Designing a minibinder against a DarT domain-containing protein

Target sequence, from a DarT domain-containing protein of Hyphomicrobiales: MKLYHFTASEYIEPIMTHGLNRGEVVIDAPNLVQNGVNLTTDADPRDHGLSDGRLVTSLERRIFEQMDGVRLPKGMRFPDKRRVRIEIDLPEHTHGLVNWLQWSATHVDRATREGLIRTGGGIVKASTWYVSFAPIPPSAFIRIGIRNHAGSYTLCQSRTEVQQAIMALNLPGVRLVPTTTDIGGKAN

Starting minibinder, 63 residues: MTKEELKAQLEKVKKLISRYFSSFMSEDAKHYYDSSFDLPAILKRYEELEERLKKLDVDYEDE

In silico complex, binder last:
């Protein structure tokens, strides 16, 4: 079956090297999340709970500062997870691959599950969601799309093409997530 | 949903935000971190719960 993973340009280099082996899936458990790779059958990046590179609001900064004691700079943006679309082909019965609506019915409390469905674009969008609890190797990547300023995906089949497509965008440097040269806020 | 239930759900969502944000800021993020697509949805849920709580408490003020 054809599946897509949406991510930011900041993460594509490690993903091309190691594959998709990290993600957070909400679960009704003490740690609140389980490791899993979020996937969709929907090639359209709209909805799905994807960050679109918008500015972090004053309220959101206050929430982060109150919870973690970390000061966030003004002008910080969420990563643009609509920038990179990874096309993946997996057998429907692949080990560790689950339909999210079916899986979450018994693993996520009803109120949280209903909230995630609503905020992720409703039941139509949620019906496209899958989770892989097994890693997805780079050899399973069919094409990597880089979303240009016109809103279309430039399809890439090599690391060099991906790097060139990203470089051509001249993306801004202020972000919530660390870059390879700036791991600010790592006070762990 | 009662006021107490809303507050409990709000606290659960705050913990999710904190854990997700800490995951973003970890040193491992630079290698093969792929954040869940859930963070904007979780933040939107926080805003919805706060708005519902505010409507139940006409004198509700921001903390």
């Amino acid at each position: 079956m054809k599946l897509y993973h949406f991510t930011a340009s900041e993460y594509i280099e490690p993903i091309m090297t190691h594959g998709l082996n990290r993600g957070e899936v909400v679960i009704d458990a003490p740690n609140l999340v389980q490791n899993g790779v979020n996937l969709t059958t929907d090639a359209d990046p709209r909805d799905h709970g994807l960050s679109d590179g918008r500015l972090v609001t004053s309220l959101e900064r206050r929430i982060f500062e109150q919870m973690d004691g970390v000061r966030l700079p003004k002008g910080m943006r969420f990563p643009d997870k609509r920038r990179v679309r990874i096309e993946i082909d997996l057998p429907e019965h692949t080990h560790g691959l689950v339909n999210w609506l079916q899986w979450s019915a018994t693993h996520v409390d009803r109120a949280t599950r209903e909230g995630l469905i609503r905020t992720g674009g409703g039941i139509v969008k949620a019906s496209t969601w899958y989770v892989s609890f097994a890693p997805i190797p780079p050899s399973a990547f069919i094409r990597i799309g880089i979303r240009n300023h016109a809103g279309s995906y430039t399809l890439c089949q090599s690391r060099t093409e991906v790097q060139q497509a990203i470089m051509a965008l001249n993306l801004p440097g202020v972000r919530l997530v660390p870059t390879t040269t700036d791991i600010g806020g790592k006070a762990n | 949903m009662t006021k107490e239930e809303l507050k409990a759900q709000l606290e659960k969502v705050k913990k999710l935000i904190s854990r997700y944000f800490s995951s973003f800021m970890s040193e491992d993020a630079k290698h093969y971190y792929d954040s869940s697509f859930d963070l904007p949805a979780i933040l939107k849920r926080y805003e919805e719960l706060e708005e519902r709580l505010k409507k139940l408490d006409v004198d509700y003020e921001d903390e």

The site on the target mixes nonpolar surfaces, including Val26, Leu32, Phe64, Leu72, Phe78 and Leu116, with polar and charged residues such as Glu24, Ser51 and Lys81. All structures and outcomes here come from computation, not measurement. Each variant mutates the parent, meaning the best binder so far.

What is the net effect on binding of Ala29Lys?

Prediction: No net effect. A small side chain in a binder loop becomes long and positive, but neither version docks reliably enough to assign contacts. The starting design remains the parent.

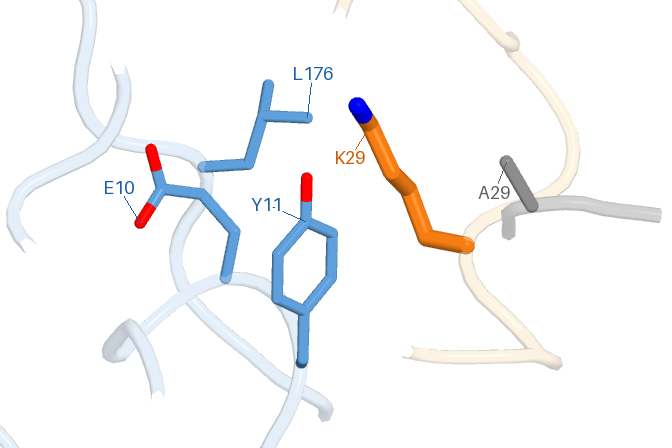
Ala29Lys near target Glu10, Tyr11 and Leu176, with the old side chain gray, the new one orange and target residues blue. These views use one predicted model apiece and draw its polar contacts as dashes; only those that persist from model to model count as bonds in the text.

Would Tyr32Ser with Ser36Asn hurt the binder's grip?

Prediction: No, binding should hold steady. The loop loses an aromatic ring and gains an amide, yet the binder's placement stays uncertain. Neither mutation is kept.

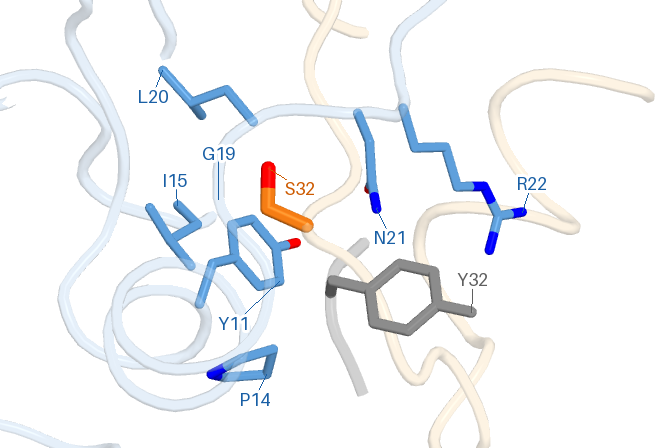
Tyr32Ser with target residues including Tyr11, Pro14 and Arg22.

In which direction does Ser36Gly move binding?

Prediction: Neither up nor down. Glycine generally frees a loop's backbone, but no dependable binding arrangement emerges, and the parent stands.

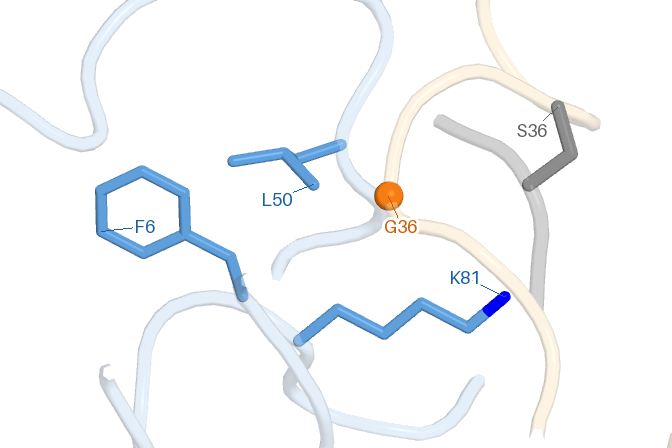
Ser36Gly with target Phe6, Leu50 and Lys81.

What is the net effect of Glu63Lys?

Prediction: Essentially none. Reversing the charge of the binder's last side chain leaves the docking unresolved, and the variant is set aside.

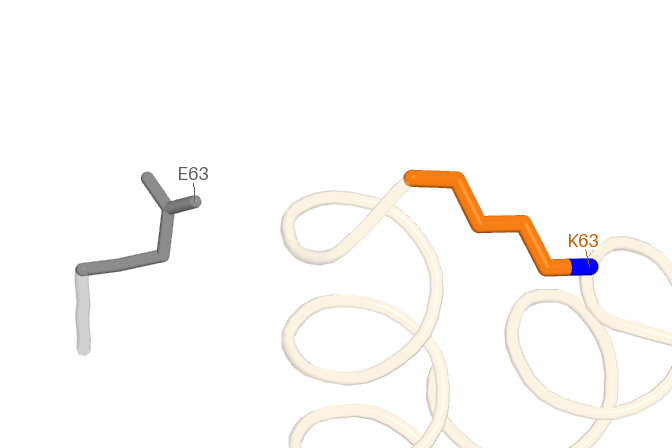
Glu63Lys, with no target residue close enough to draw.

Would His31Gly loosen the binder's hold?

Prediction: No, binding should stay about the same. With or without this loop's imidazole ring, the binder has no settled position on the target. The parent is unchanged.

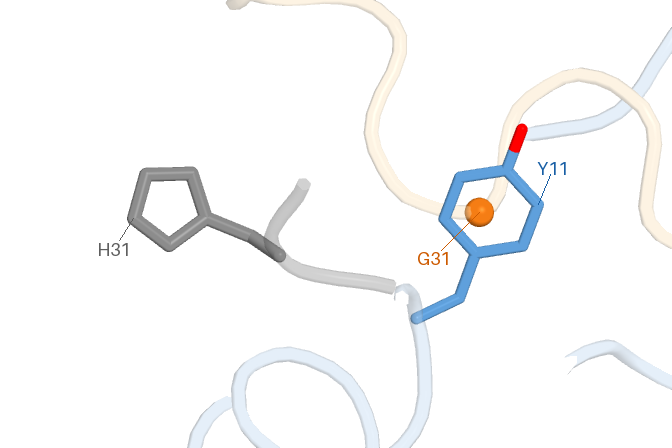
His31Gly with target Tyr11.

Which way does binding shift with Phe24Trp?

Prediction: Upward, binding improves. The binder now docks in a well-defined way, with Trp24 in its first helix resting against target Leu72, Met76, Phe78 and Pro79. The larger indole probably covers this nonpolar patch better than a phenyl ring can, though there are no reliable earlier contacts to compare. This variant becomes the parent.

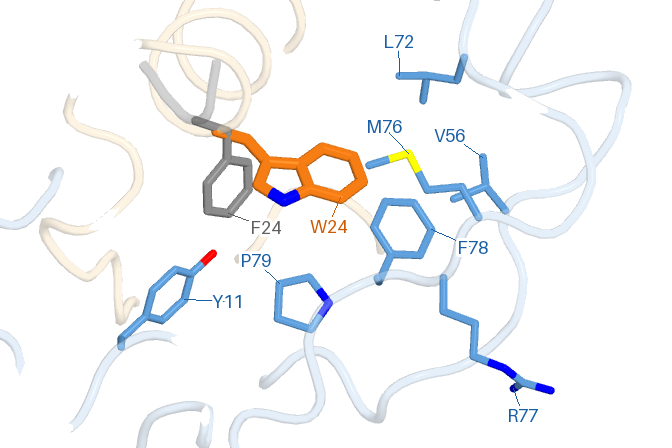
Phe24Trp with target residues including Leu72, Met76, Phe78 and Pro79.

On balance, what does Lys14Asn do to binding?

Prediction: No net effect. Both side chains lie against target Met67 from the first helix, suggesting that this contact needs neither lysine's length nor its charge. Elsewhere, binder Ser18 loses its hydrogen bond to target Asp68, binder Trp24 and Met25 leave target Leu72, and Met25 meets target Met76. Lys14 stays.

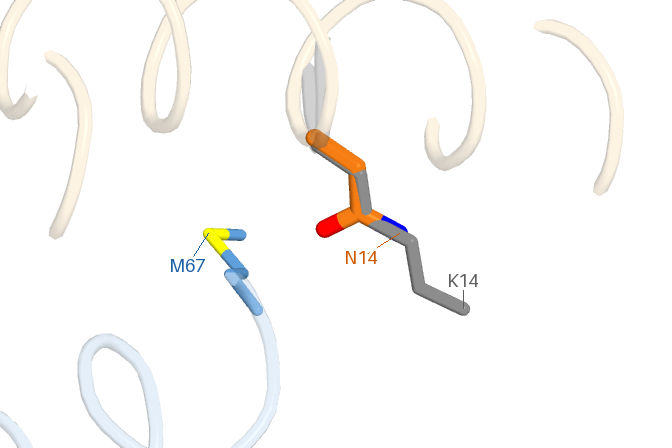
Lys14Asn with target Met67.

Would Leu16Ile hurt the binder's grip?

Prediction: Yes, it would weaken binding. Leu16, in the first helix, nestles against target Val26 and Leu32, whereas the isoleucine variant cannot be placed with confidence. Isoleucine is just as large but branches nearer the backbone, which may suit this surface or the helix less well. Leu16 is retained.

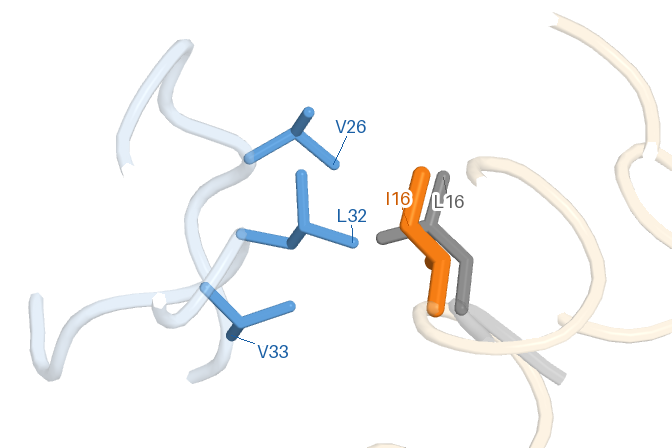
Leu16Ile with target Val26, Leu32 and Val33.

In which direction does Phe37Gln move binding?

Prediction: Sharply upward. Phe37 in the binder's loop sits against target Leu116 and Trp129, while the polar glutamine makes no consistent contact in this variant. Binder Lys12 meanwhile reaches target Leu32. Shedding a bulky ring might let the loop settle better, but the contacts do not explain so large a gain. Phe37Gln joins Phe24Trp in the parent.

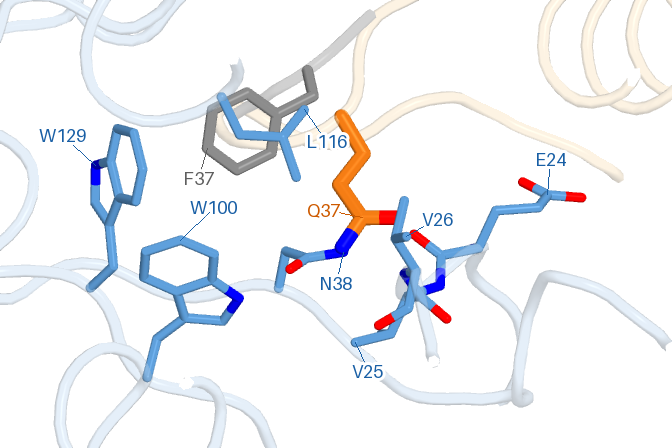
Phe37Gln with target residues including Trp100, Leu116 and Trp129.

What is the net effect of combining Lys30Asn and Ile42Tyr?

Prediction: A large net loss in binding. Loop position 30 gives up a glancing contact with target Pro14, while Tyr42 in the second helix presses on target Leu116, which isoleucine only grazes. The binder's loop gains hydrogen bonds to target Thr7 and the Glu24 backbone, but binder Ile17, Tyr20 and Phe21 lose their packing against target Phe64, Glu24 and Asp68, respectively. Disturbing the first helix may outweigh the gains, although neither mutation can be blamed alone. Both are dropped.

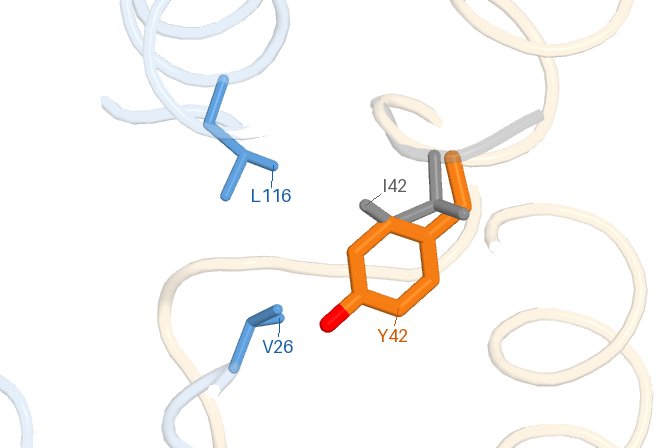
Ile42Tyr with target Val26 and Leu116.

Would Arg19Gly weaken the binder's hold?

Prediction: Yes, severely. Arg19 forms a salt bridge with target Glu24 and leans on target Val33, and with glycine the docking becomes uncertain. Glycine removes those interactions and tends to destabilize helices, so either effect could contribute. The parent keeps Arg19.

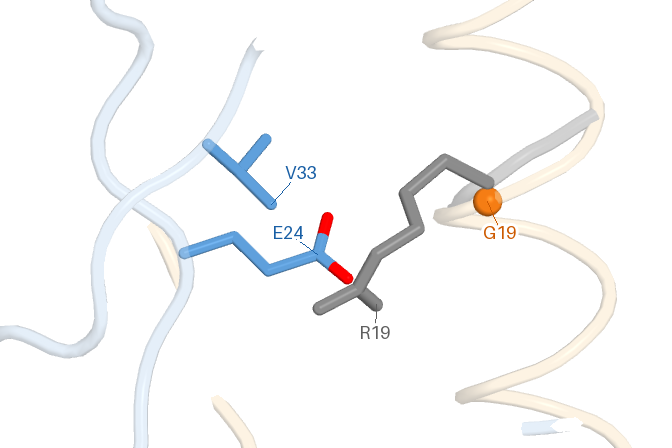
Arg19Gly with target Glu24 and Val33.

Which way does binding go with Asp38Lys?

Prediction: Steeply downward. The loop's Asp38 fits against target Leu50, Ser51 and Lys81, hydrogen-bonding to the serine's side chain and backbone and forming a salt bridge with the lysine. Lys38 trades all this for a hydrogen bond to the backbone of target His48, and packing shifts elsewhere. A long, positive side chain seems poorly matched to a spot that suits a short carboxylate. Asp38 stays.

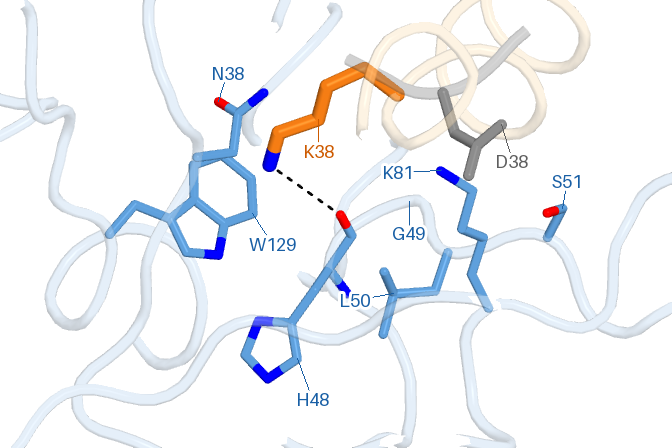
Asp38Lys with target residues including His48, Leu50, Ser51 and Lys81.

What does Asp28Ile do to binding overall?

Prediction: A large net loss. Asp28 only brushes target Arg22, yet the variant has no reliable placement. That faint contact does not explain the result, though aspartate may support a loop shape that branched, nonpolar isoleucine disfavors. The parent stands.

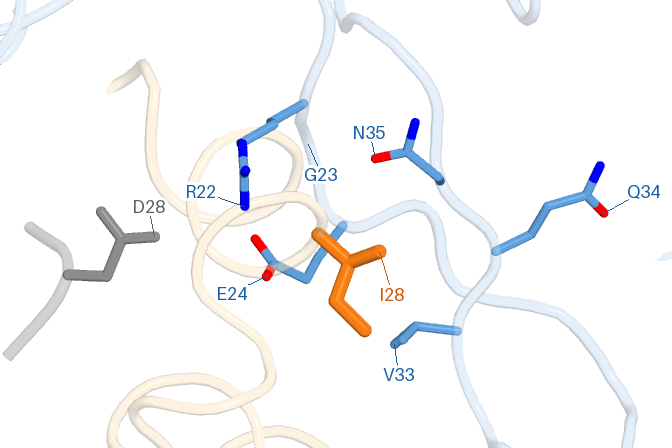
Asp28Ile with target residues including Arg22, Gly23 and Glu24.

Would Arg45Tyr with Glu63Lys hurt the binder's grip?

Prediction: No, it would improve it. In the second helix, Tyr45 preserves arginine's hydrogen bond to the backbone of target Ala111 and its packing against target Gly115. It also adds contact with target Thr112 and removes a positive charge from beside target Arg118. Binder Tyr20 gains contacts with target Val26 and the Glu24 backbone, while binder Lys12 and Lys15 ease away from target Leu32. Position 63 has no lasting contact before or after, so tyrosine is the likelier contributor, but it is not tested alone. Both mutations enter the parent.

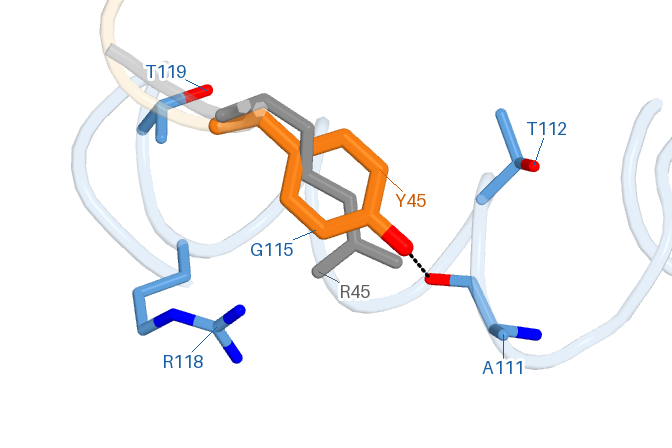
Arg45Tyr with target residues including Ala111, Thr112, Gly115 and Arg118.

In which direction does Lys15Arg move binding?

Prediction: No directional change. Lys15 in the first helix only skims target Leu32, whereas arginine lies against it and hydrogen-bonds to the backbone of target Pro30. The cost of ordering a flexible side chain may offset these additions. Lys15 remains.

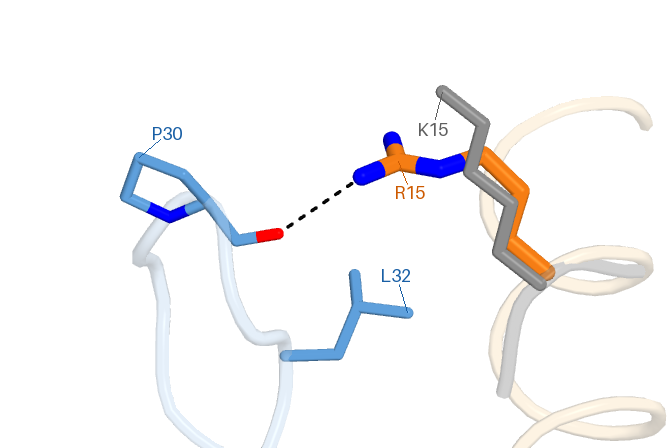
Lys15Arg with target Pro30 and Leu32.

What is the net effect of Asp28Ile together with Ala41Ser?

Prediction: A net loss in binding. Ile28 lightly touches target Met76, where Asp28 has no steady partner. Ser41 in the second helix keeps alanine's contact with target Gly49 and its backbone hydrogen bond to target Thr119, adding a side-chain bond to that threonine. Binder Tyr46 reaches target Met67, but binder Leu16 and Gln37 lose target Leu32 and Trp100, respectively. Its earlier result makes Asp28Ile the likelier cause, and serine's own effect is unknown. Neither is kept.

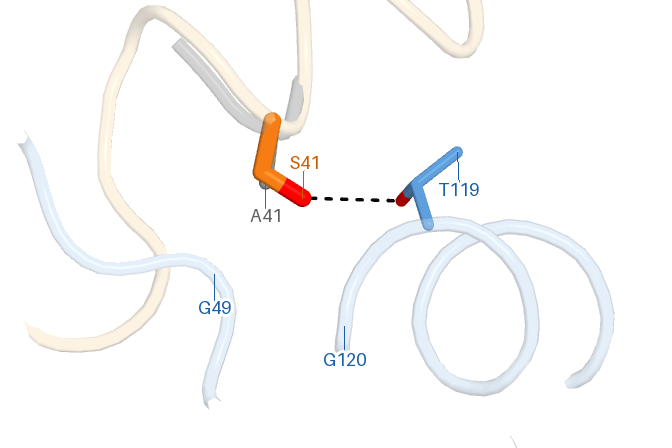
Ala41Ser with target Gly49, Thr119 and Gly120.

The best design overall carries Phe24Trp, Phe37Gln, Arg45Tyr and Glu63Lys. It has a confidently modelled interface and is predicted to bind far better than the start.

Final sequence: MTKEELKAQLEKVKKLISRYFSSWMSEDAKHYYDSSQDLPAILKYYEELEERLKKLDVDYEDK

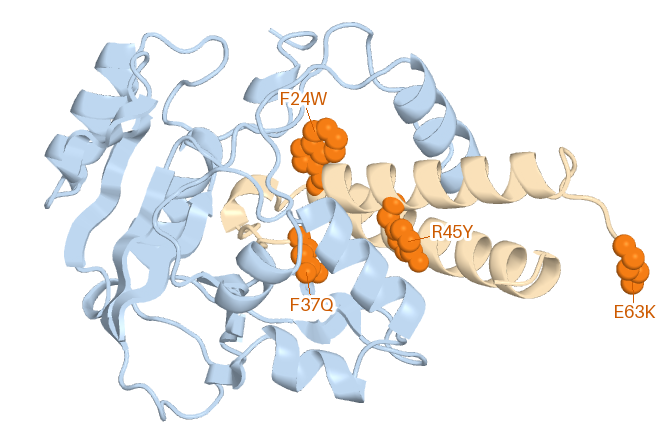
The final complex, with the target pale blue, the binder pale orange and side chains that differ from the start as orange spheres.

What does this target want from a binder?

In the binder's first helix, the predictions favor tryptophan at 24 for the nonpolar patch around target Phe78, leucine at 16 against target Val26 and Leu32, and arginine at 19 opposite target Glu24. In the loop, they favor aspartate at 38 for target Ser51 and Lys81 and, for less clear reasons, aspartate at 28 and glutamine over phenylalanine at 37. In the final model, that glutamine rests against target Trp100, Leu116 and Trp129. In the second helix, uncharged tyrosine at 45 appears to suit the surface beside target Arg118, though it is tested only alongside Glu63Lys. Binder Ile17, Phe21, Leu39 and Leu43, never varied, add nonpolar packing around target Phe64.

The predictions argue against isoleucine at binder positions 16 and 28, glycine at 19, lysine at 38, and Asn30 paired with Tyr42. They also suggest that extra hydrogen bonds do not ensure a gain, especially when existing packing is lost.